Student: The target is an Actinomycetes (S)-ureidoglycine aminohydrolase cupin domain-containing protein, with this sequence: MVGDKAVGEVHWVRTTAADEGKTLFIGLWRSDEQTFPYPFNQDETIHVLEGELLVEYPSGEKVTFVAGDIASFTKGTTTTWTVVKPFKKLFVISD

The starting minibinder has 64 residues: SNKWVRWYGPGASEEFMKKARELRKKYPNDKEKVLKALKKLFLERYGEAEDDYVKVFYELYIRN

Predicted complex (target, then binder):
Amino acid sequence: MVGDKAVGEVHWVRTTAADEGKTLFIGLWRSDEQTFPYPFNQDETIHVLEGELLVEYPSGEKVTFVAGDIASFTKGTTTTWTVVKPFKKLFVISD
Amino acid sequence: SNKWVRWYGPGASEEFMKKARELRKKYPNDKEKVLKALKKLFLERYGEAEDDYVKVFYELYIRN
């Protein structure tokens, strides 16, 4: 028994290194309803394709994202994600 | 990758994370050895270890 919990599924588009040894990860992420802590260990930009995501910041502020929304997050913040409706996003993670 | 794969990033247990971080300490200047050992750890724990999955996990949660 592993004891770990899968946090959705990813479909990779790009995982090769960027110039000067930096990373640039691009993919699709999807998930059914769940809640989990989400640390931004690198900058991330998203384009929401389906569903609804609630993001709670350490301040207690909550922001909802729905299909069509584009948002960018700066590394260094740990948030809490609640997938409210089955969710899919395109993401770009970069350093 | 041309298929969906399960992602365990934030869902990885503390036990798994401890083992994974110890690999970096064991091979502090050899990223390729860390990646090779991490892939084995993923295979042992989850029964799968696609290279892109392991590489991204390393960069997001282990490198720093």
């Amino acid at each position: 028994m592993v004891g770990d919990k899968a946090v959705g599924e990813v479909h990779w588009v790009r995982t090769t290194a960027a110039d000067e040894g930096k990373t640039l990860f691009i993919g699709l992420w999807r998930s059914d309803e769940q809640t989990f802590p989400y640390p931004f260990n690198q900058d991330e930009t998203i384009h929401v394709l389906e569903g609804e995501l609630l993001v709670e910041y350490p301040s207690g502020e909550k922001v909802t994202f729905v299909a069509g929304d584009i948002a960018s997050f700066t590394k260094g913040t740990t948030t809490t994600w609640t997938v409210v409706k089955p969710f899919k996003k395109l993401f770009v993670i970069s350093d | 990758s041309n298929k969906w794969v399960r992602w365990y990033g934030p869902g990885a247990s503390e036990e798994f994370m401890k083992k994974a971080r110890e690999l970096r300490k064991k091979y502090p200047n050899d990223k390729e050895k860390v990646l090779k050992a991490l892939k084995k750890l993923f295979l042992e724990r989850y029964g799968e270890a696609e290279d892109d999955y392991v590489k991204v996990f390393y960069e997001l949660y282990i490198r720093n």

Where do they meet?

Tutor: The binder's first strand pairs with the target's backbone around Val7 to Val10, and its third helix lies across target Trp12, Thr15 and Phe25. All structures and binding outcomes here come from computation, not experiment.

Student: Are lysine 3 to arginine and glutamate 50 to aspartate likely to make the binder stickier?

Tutor: Yes, likely stickier, and this variant becomes the baseline. Both loop positions keep their charge and only graze the target, position 3 at Val10 and His11, position 50 at Trp12. The contacts don't explain the gain.

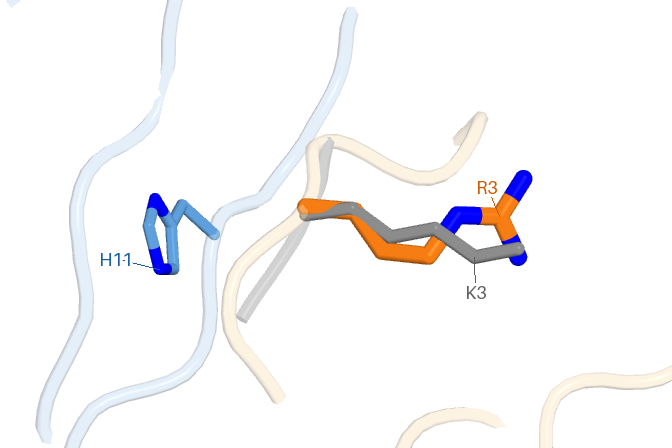
Lysine 3 to arginine near target His11, with old side chains gray, new ones orange and target residues blue. In every panel, a dashed line is a polar contact in that particular model; the text goes by what most predictions agree on, which may be fewer bonds.

Student: Is binding lower or higher after arginine 3 to leucine and aspartate 50 to leucine?

Tutor: Lower, by prediction. Leu3 still only brushes the target, Leu50 loses touch, and binder Glu59 leaves target Thr23. Hydrophobic side chains may find little to bury here.

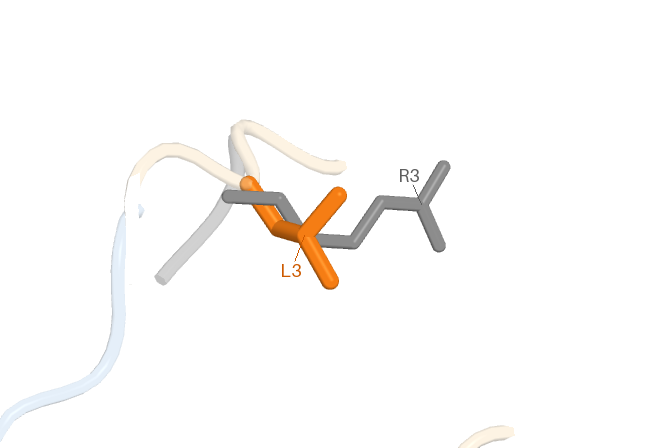
Arginine 3 to leucine, with no target residue close enough to draw.

Student: Is the phenylalanine 16 to asparagine variant stronger or weaker?

Tutor: Predicted weaker. Phe16, in the first helix, only skims target Asp4, and Asn16 makes no steady contact. Yet binder Trp7 and Pro10 lose packing on target Val7, and Pro10 on target Phe36, suggesting the ring supports the binder's shape.

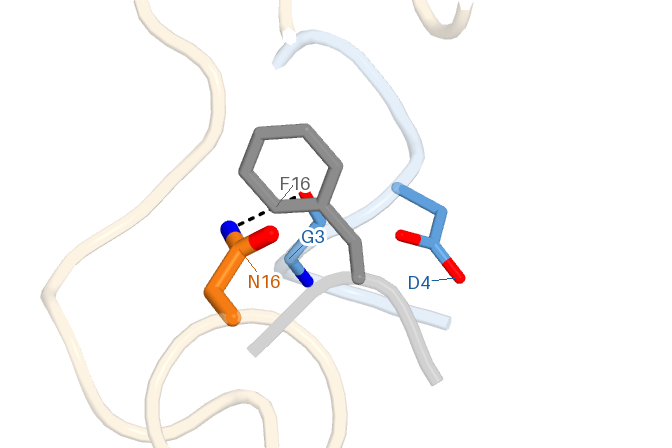
Phenylalanine 16 to asparagine near target Gly3 and Asp4.

Student: Would valine 5 to tryptophan with phenylalanine 16 to histidine be worth keeping?

Tutor: No, predicted binding declines sharply, and no reliable complex emerges. Binder Val5 pairs backbones with target Val10. Tryptophan may crowd that pairing, but position 16 could also be responsible.

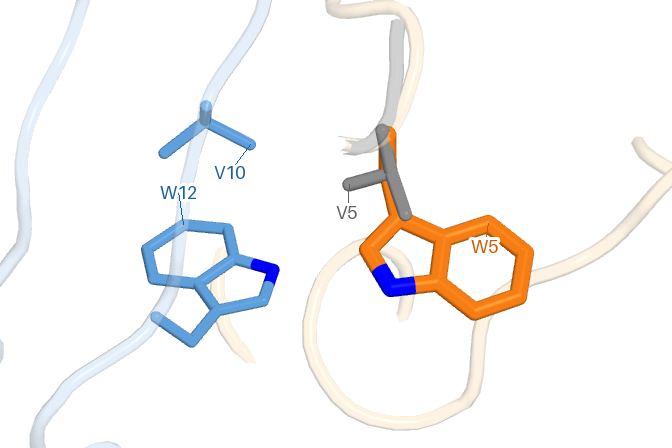
Valine 5 to tryptophan near target Val10 and Trp12.

Student: With arginine 3 to glycine and glutamate 14 to aspartate, would the binder hold more firmly?

Tutor: No, about as firmly in the prediction, so the baseline stays. Gly3 remains marginal, and Asp14, in the first helix, now grazes target Met1. Elsewhere, binder Lys31 gains a salt bridge to target Asp19 while binder Ser1 loses its hydrogen bond to target His11, perhaps an even trade.

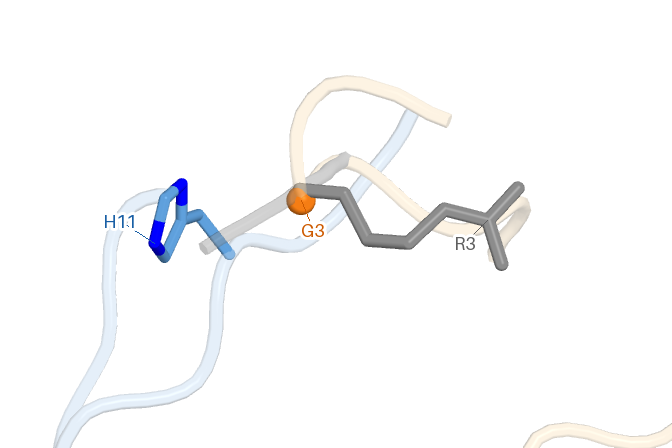
Arginine 3 to glycine near target His11.

Student: Are arginine 3 to isoleucine and aspartate 52 to serine likely to make it stickier?

Tutor: No, likely less sticky. Ile3 gains packing on target His11, but Ser52, in the third helix, lacks aspartate's hydrogen bond to target Thr15. Binder Lys55 also stops packing on that threonine.

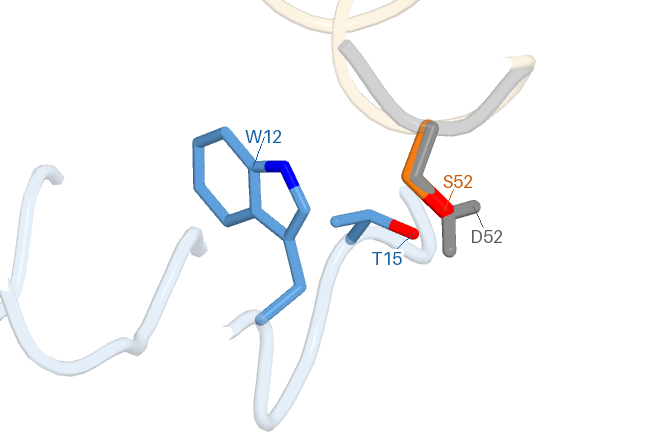
Aspartate 52 to serine near target Trp12 and Thr15.

Student: Is binding lower or higher after arginine 6 to tyrosine and tyrosine 8 to glutamine?

Tutor: Predicted far lower, with no dependable placement for the binder. In the baseline, strand residue Arg6 rests on target Ala6, and Tyr8, just beyond, covers target Lys5 and Ala6. Either change could unsettle this stretch.

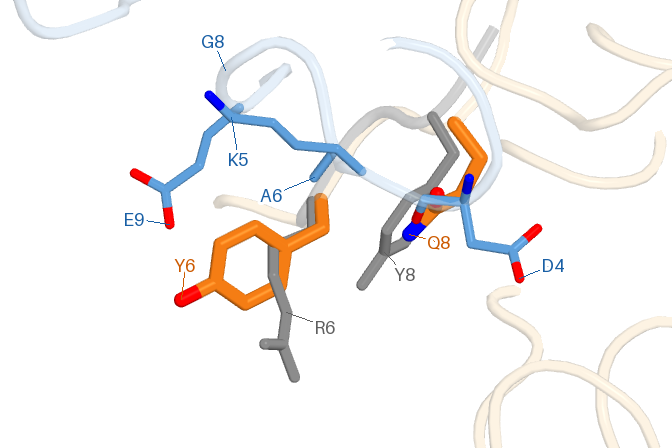
Arginine 6 to tyrosine and tyrosine 8 to glutamine beside target Asp4 to Ala6, Gly8 and Glu9.

Student: Is the variant with serine 1 to glycine and arginine 6 to valine stronger or weaker?

Tutor: Neither; it is predicted on par, and the baseline stands. Gly1 keeps the backbone hydrogen bond to target His11, which needs no side chain. Val6 still rests on target Ala6, so arginine's charge seems dispensable.

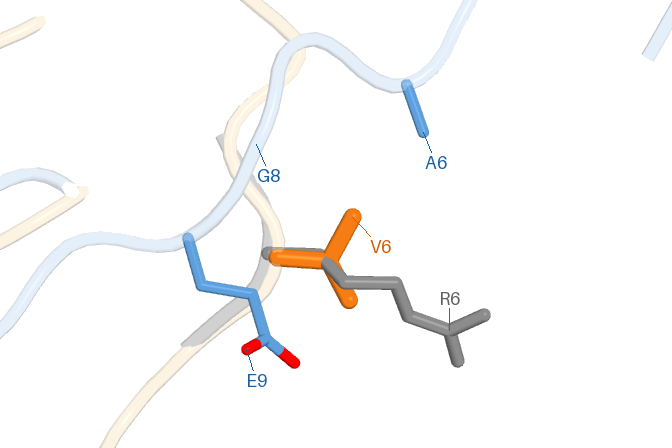
Arginine 6 to valine near target Ala6, Gly8 and Glu9.

Student: Would aspartate 52 to serine be worth keeping on its own?

Tutor: No, predicted binding declines. Ser52 still meets target Trp12 but loses both packing and hydrogen bonding with target Thr15, probably because it is too short. Binder Ser13 and Tyr46 also lose hydrogen bonds to target Asp4.

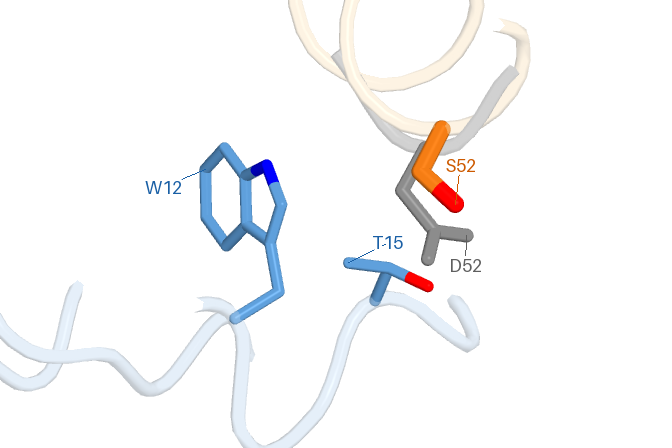
Aspartate 52 to serine alone, near target Trp12 and Thr15.

Student: With serine 13 to glutamate and valine 56 to asparagine, would it hold more firmly?

Tutor: No, less firmly in the prediction, and the binder shifts. Loop residue Ser13 hydrogen-bonds to target Asp4, whereas Glu13 loses contact, possibly through charge repulsion. In the third helix, Val56 sits against target Trp12, Thr15 and Phe25, but polar Asn56 keeps only the threonine.

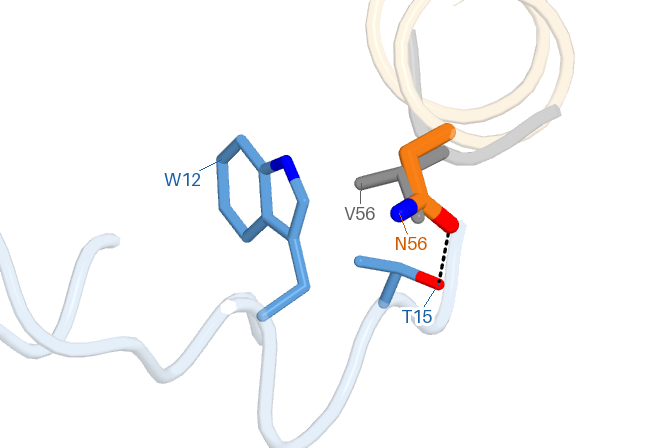
Valine 56 to asparagine near target Trp12 and Thr15, with the old binder laid onto the new pose.

Student: Are serine 1 to leucine and tryptophan 4 to aspartate likely to make it stickier?

Tutor: No, likely far less sticky, with no convincing bound arrangement. Binder Ser1 bonds to target His11 through backbone, while binder Trp4 nestles among target Glu9 to His11, Leu28 to Arg30, and Lys88. A small, charged aspartate seems a poor substitute, though Leu1 could contribute.

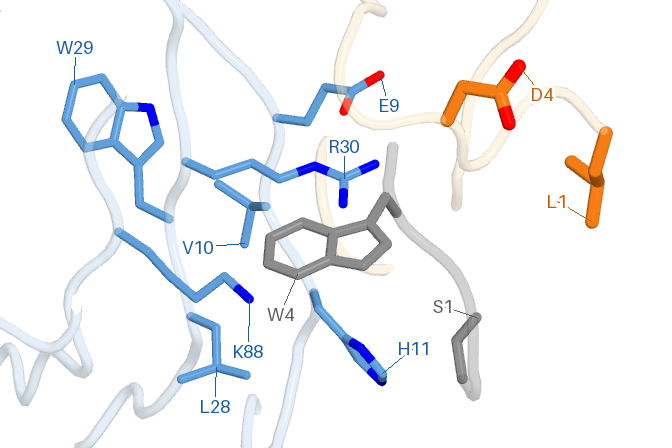
Serine 1 to leucine and tryptophan 4 to aspartate, overlaid on the baseline pose near target Glu9 to His11, Leu28 to Arg30, and Lys88.

Student: Is binding lower or higher after tryptophan 4 to leucine alone?

Tutor: Predicted far lower, again without a reliable complex. Leucine is hydrophobic but lacks the broad, flat ring system that probably lets tryptophan span those target strands.

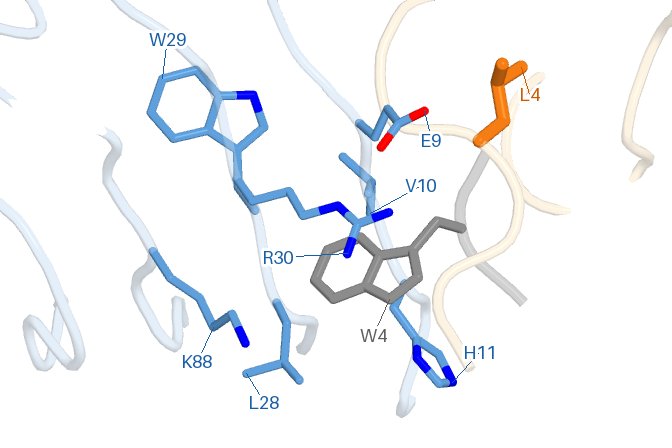
Tryptophan 4 to leucine, overlaid on the baseline pose near target Glu9 to His11, Leu28 to Arg30, and Lys88.

Student: Is the variant with alanine 12 to leucine and tyrosine 53 to asparagine stronger or weaker?

Tutor: Predicted stronger, and both changes enter the baseline. In the third helix, Tyr53 only grazes target Trp12, whereas Asn53 hydrogen-bonds to it. Loop residue Leu12 loses alanine's faint contact with target Asp4, and binder Ser13 loses a hydrogen bond there. The new bond is a plausible cause, but neither change is isolated.

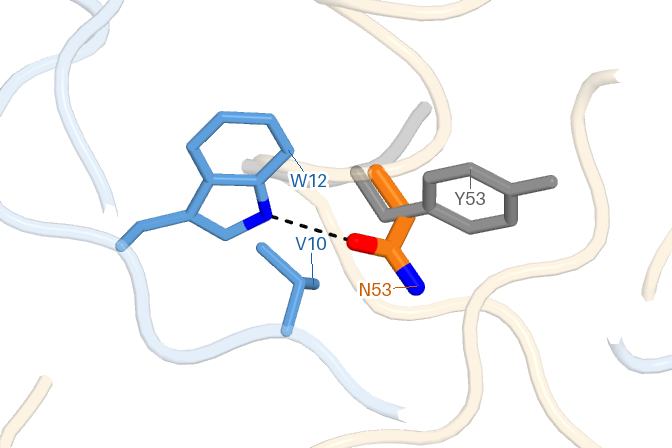
Tyrosine 53 to asparagine near target Val10 and Trp12.

Student: Would tyrosine 46 to leucine be worth keeping?

Tutor: Yes, predicted binding improves, so it joins the baseline. Both side chains pack on target Asp4 from the second helix. With leucine, binder Leu12 and Phe16 also settle against Asp4, and binder Ser13 regains its hydrogen bond. The smaller residue may let its neighbors close in.

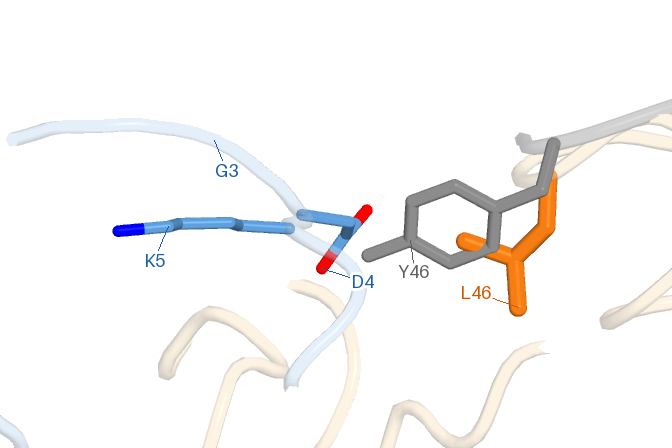
Tyrosine 46 to leucine near target Gly3, Asp4 and Lys5.

Student: With tyrosine 8 to glutamate and proline 10 to valine, would it hold more firmly?

Tutor: No, much less firmly in the prediction. Val10 keeps proline's contact with target Phe36 and adds target Val7 and Tyr38, but Glu8 hardly reaches target Lys5 and Ala6. Farther off, binder Arg63 loses its salt bridge to target Asp95. Losing either the aromatic ring or proline's rigidity could be responsible.

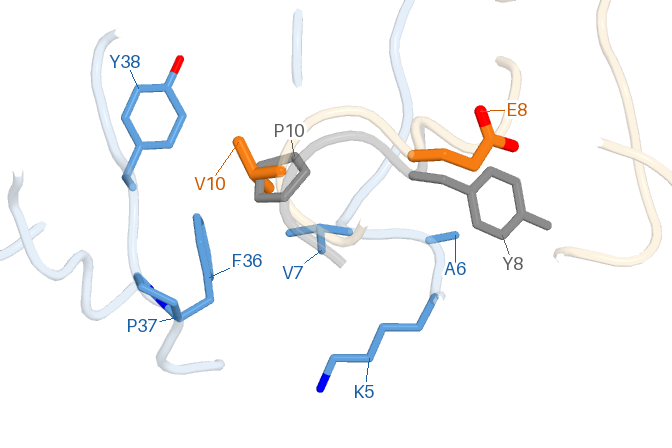
Tyrosine 8 to glutamate and proline 10 to valine near target Lys5 to Val7 and Phe36 to Tyr38.

Student: Is tryptophan 4 to phenylalanine likely to make it stickier?

Tutor: No, likely far less sticky, and the binder has no trustworthy placement. Even an aromatic replacement falls short, suggesting that tryptophan's size and shape matter.

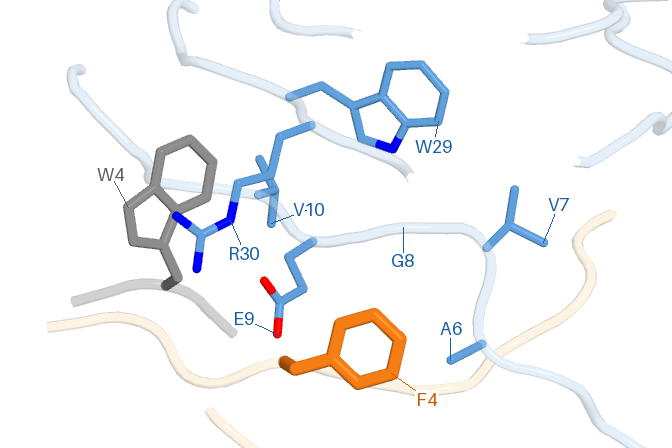
Tryptophan 4 to phenylalanine, overlaid on the baseline pose near target Ala6 to Val10, Trp29 and Arg30.

Student: Is binding lower or higher after tyrosine 8 to valine and serine 13 to threonine?

Tutor: Predicted far lower. Val8 still packs on target Lys5 and Ala6, and Thr13 keeps the hydrogen bonds to target Asp4, so contacts don't explain it. Every variant replacing binder Tyr8 fares far worse, though always alongside another change.

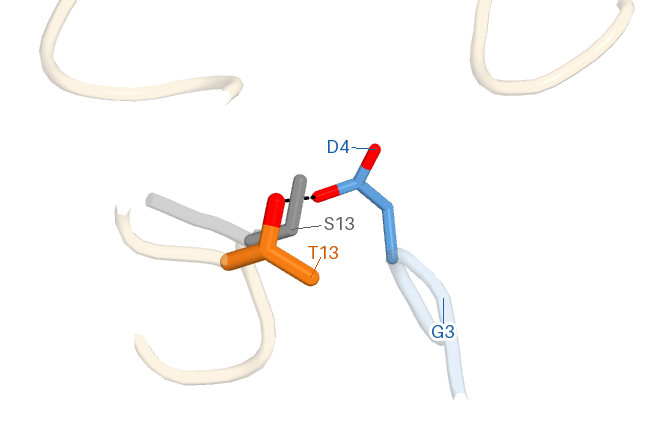
Serine 13 to threonine near target Gly3 and Asp4.

Student: Is the variant with tryptophan 7 to leucine and phenylalanine 16 to methionine stronger or weaker?

Tutor: Neither; it is predicted about on par, leaving the baseline unchanged. Leu7 preserves backbone pairing with target Val7 and Gly8, and trades packing on target Trp12 for Val7. Met16 rests on target Asp4 as phenylalanine does. Other hydrophobic side chains apparently suffice here.

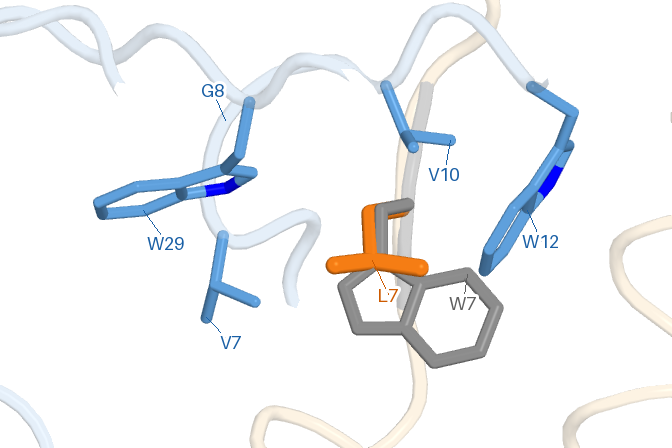
Tryptophan 7 to leucine near target Val7, Gly8, Val10, Trp12 and Trp29.

Student: Which design is best overall?

Tutor: The one carrying Arg3, Leu12, Leu46, Asp50 and Asn53, predicted to bind far better than the start: SNRWVRWYGPGLSEEFMKKARELRKKYPNDKEKVLKALKKLFLERLGEADDDNVKVFYELYIRN

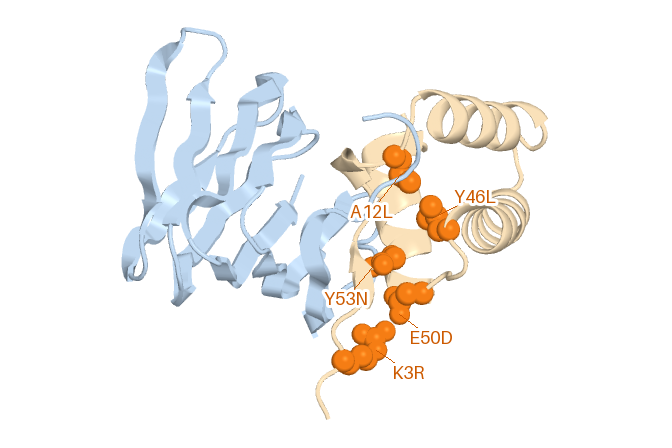
The final complex, with the target pale blue, the binder pale orange and side chains differing from the start as orange spheres.

Student: So what does this target want from a binder?

Tutor: The predictions favor tryptophan at binder position 4, beside backbone pairing from positions 5 and 7. Around target Asp4, they favor binder Ser13 for hydrogen bonding, Leu46 for packing and a large hydrophobic residue at 16. Along the third helix, they favor Asp52 reaching target Thr15 and, on evidence from paired changes, Asn53 bonding to target Trp12 and nonpolar Val56 against target Trp12 and Phe25. Binder positions 1, 3, 6 and 7 allow some variety.

They disfavor replacing binder Trp4, shortening Asp52 to serine or putting asparagine at 16. Less certainly, they warn against losing binder Tyr8, adding bulk at 5 or placing an acidic side chain at 13, next to target Asp4.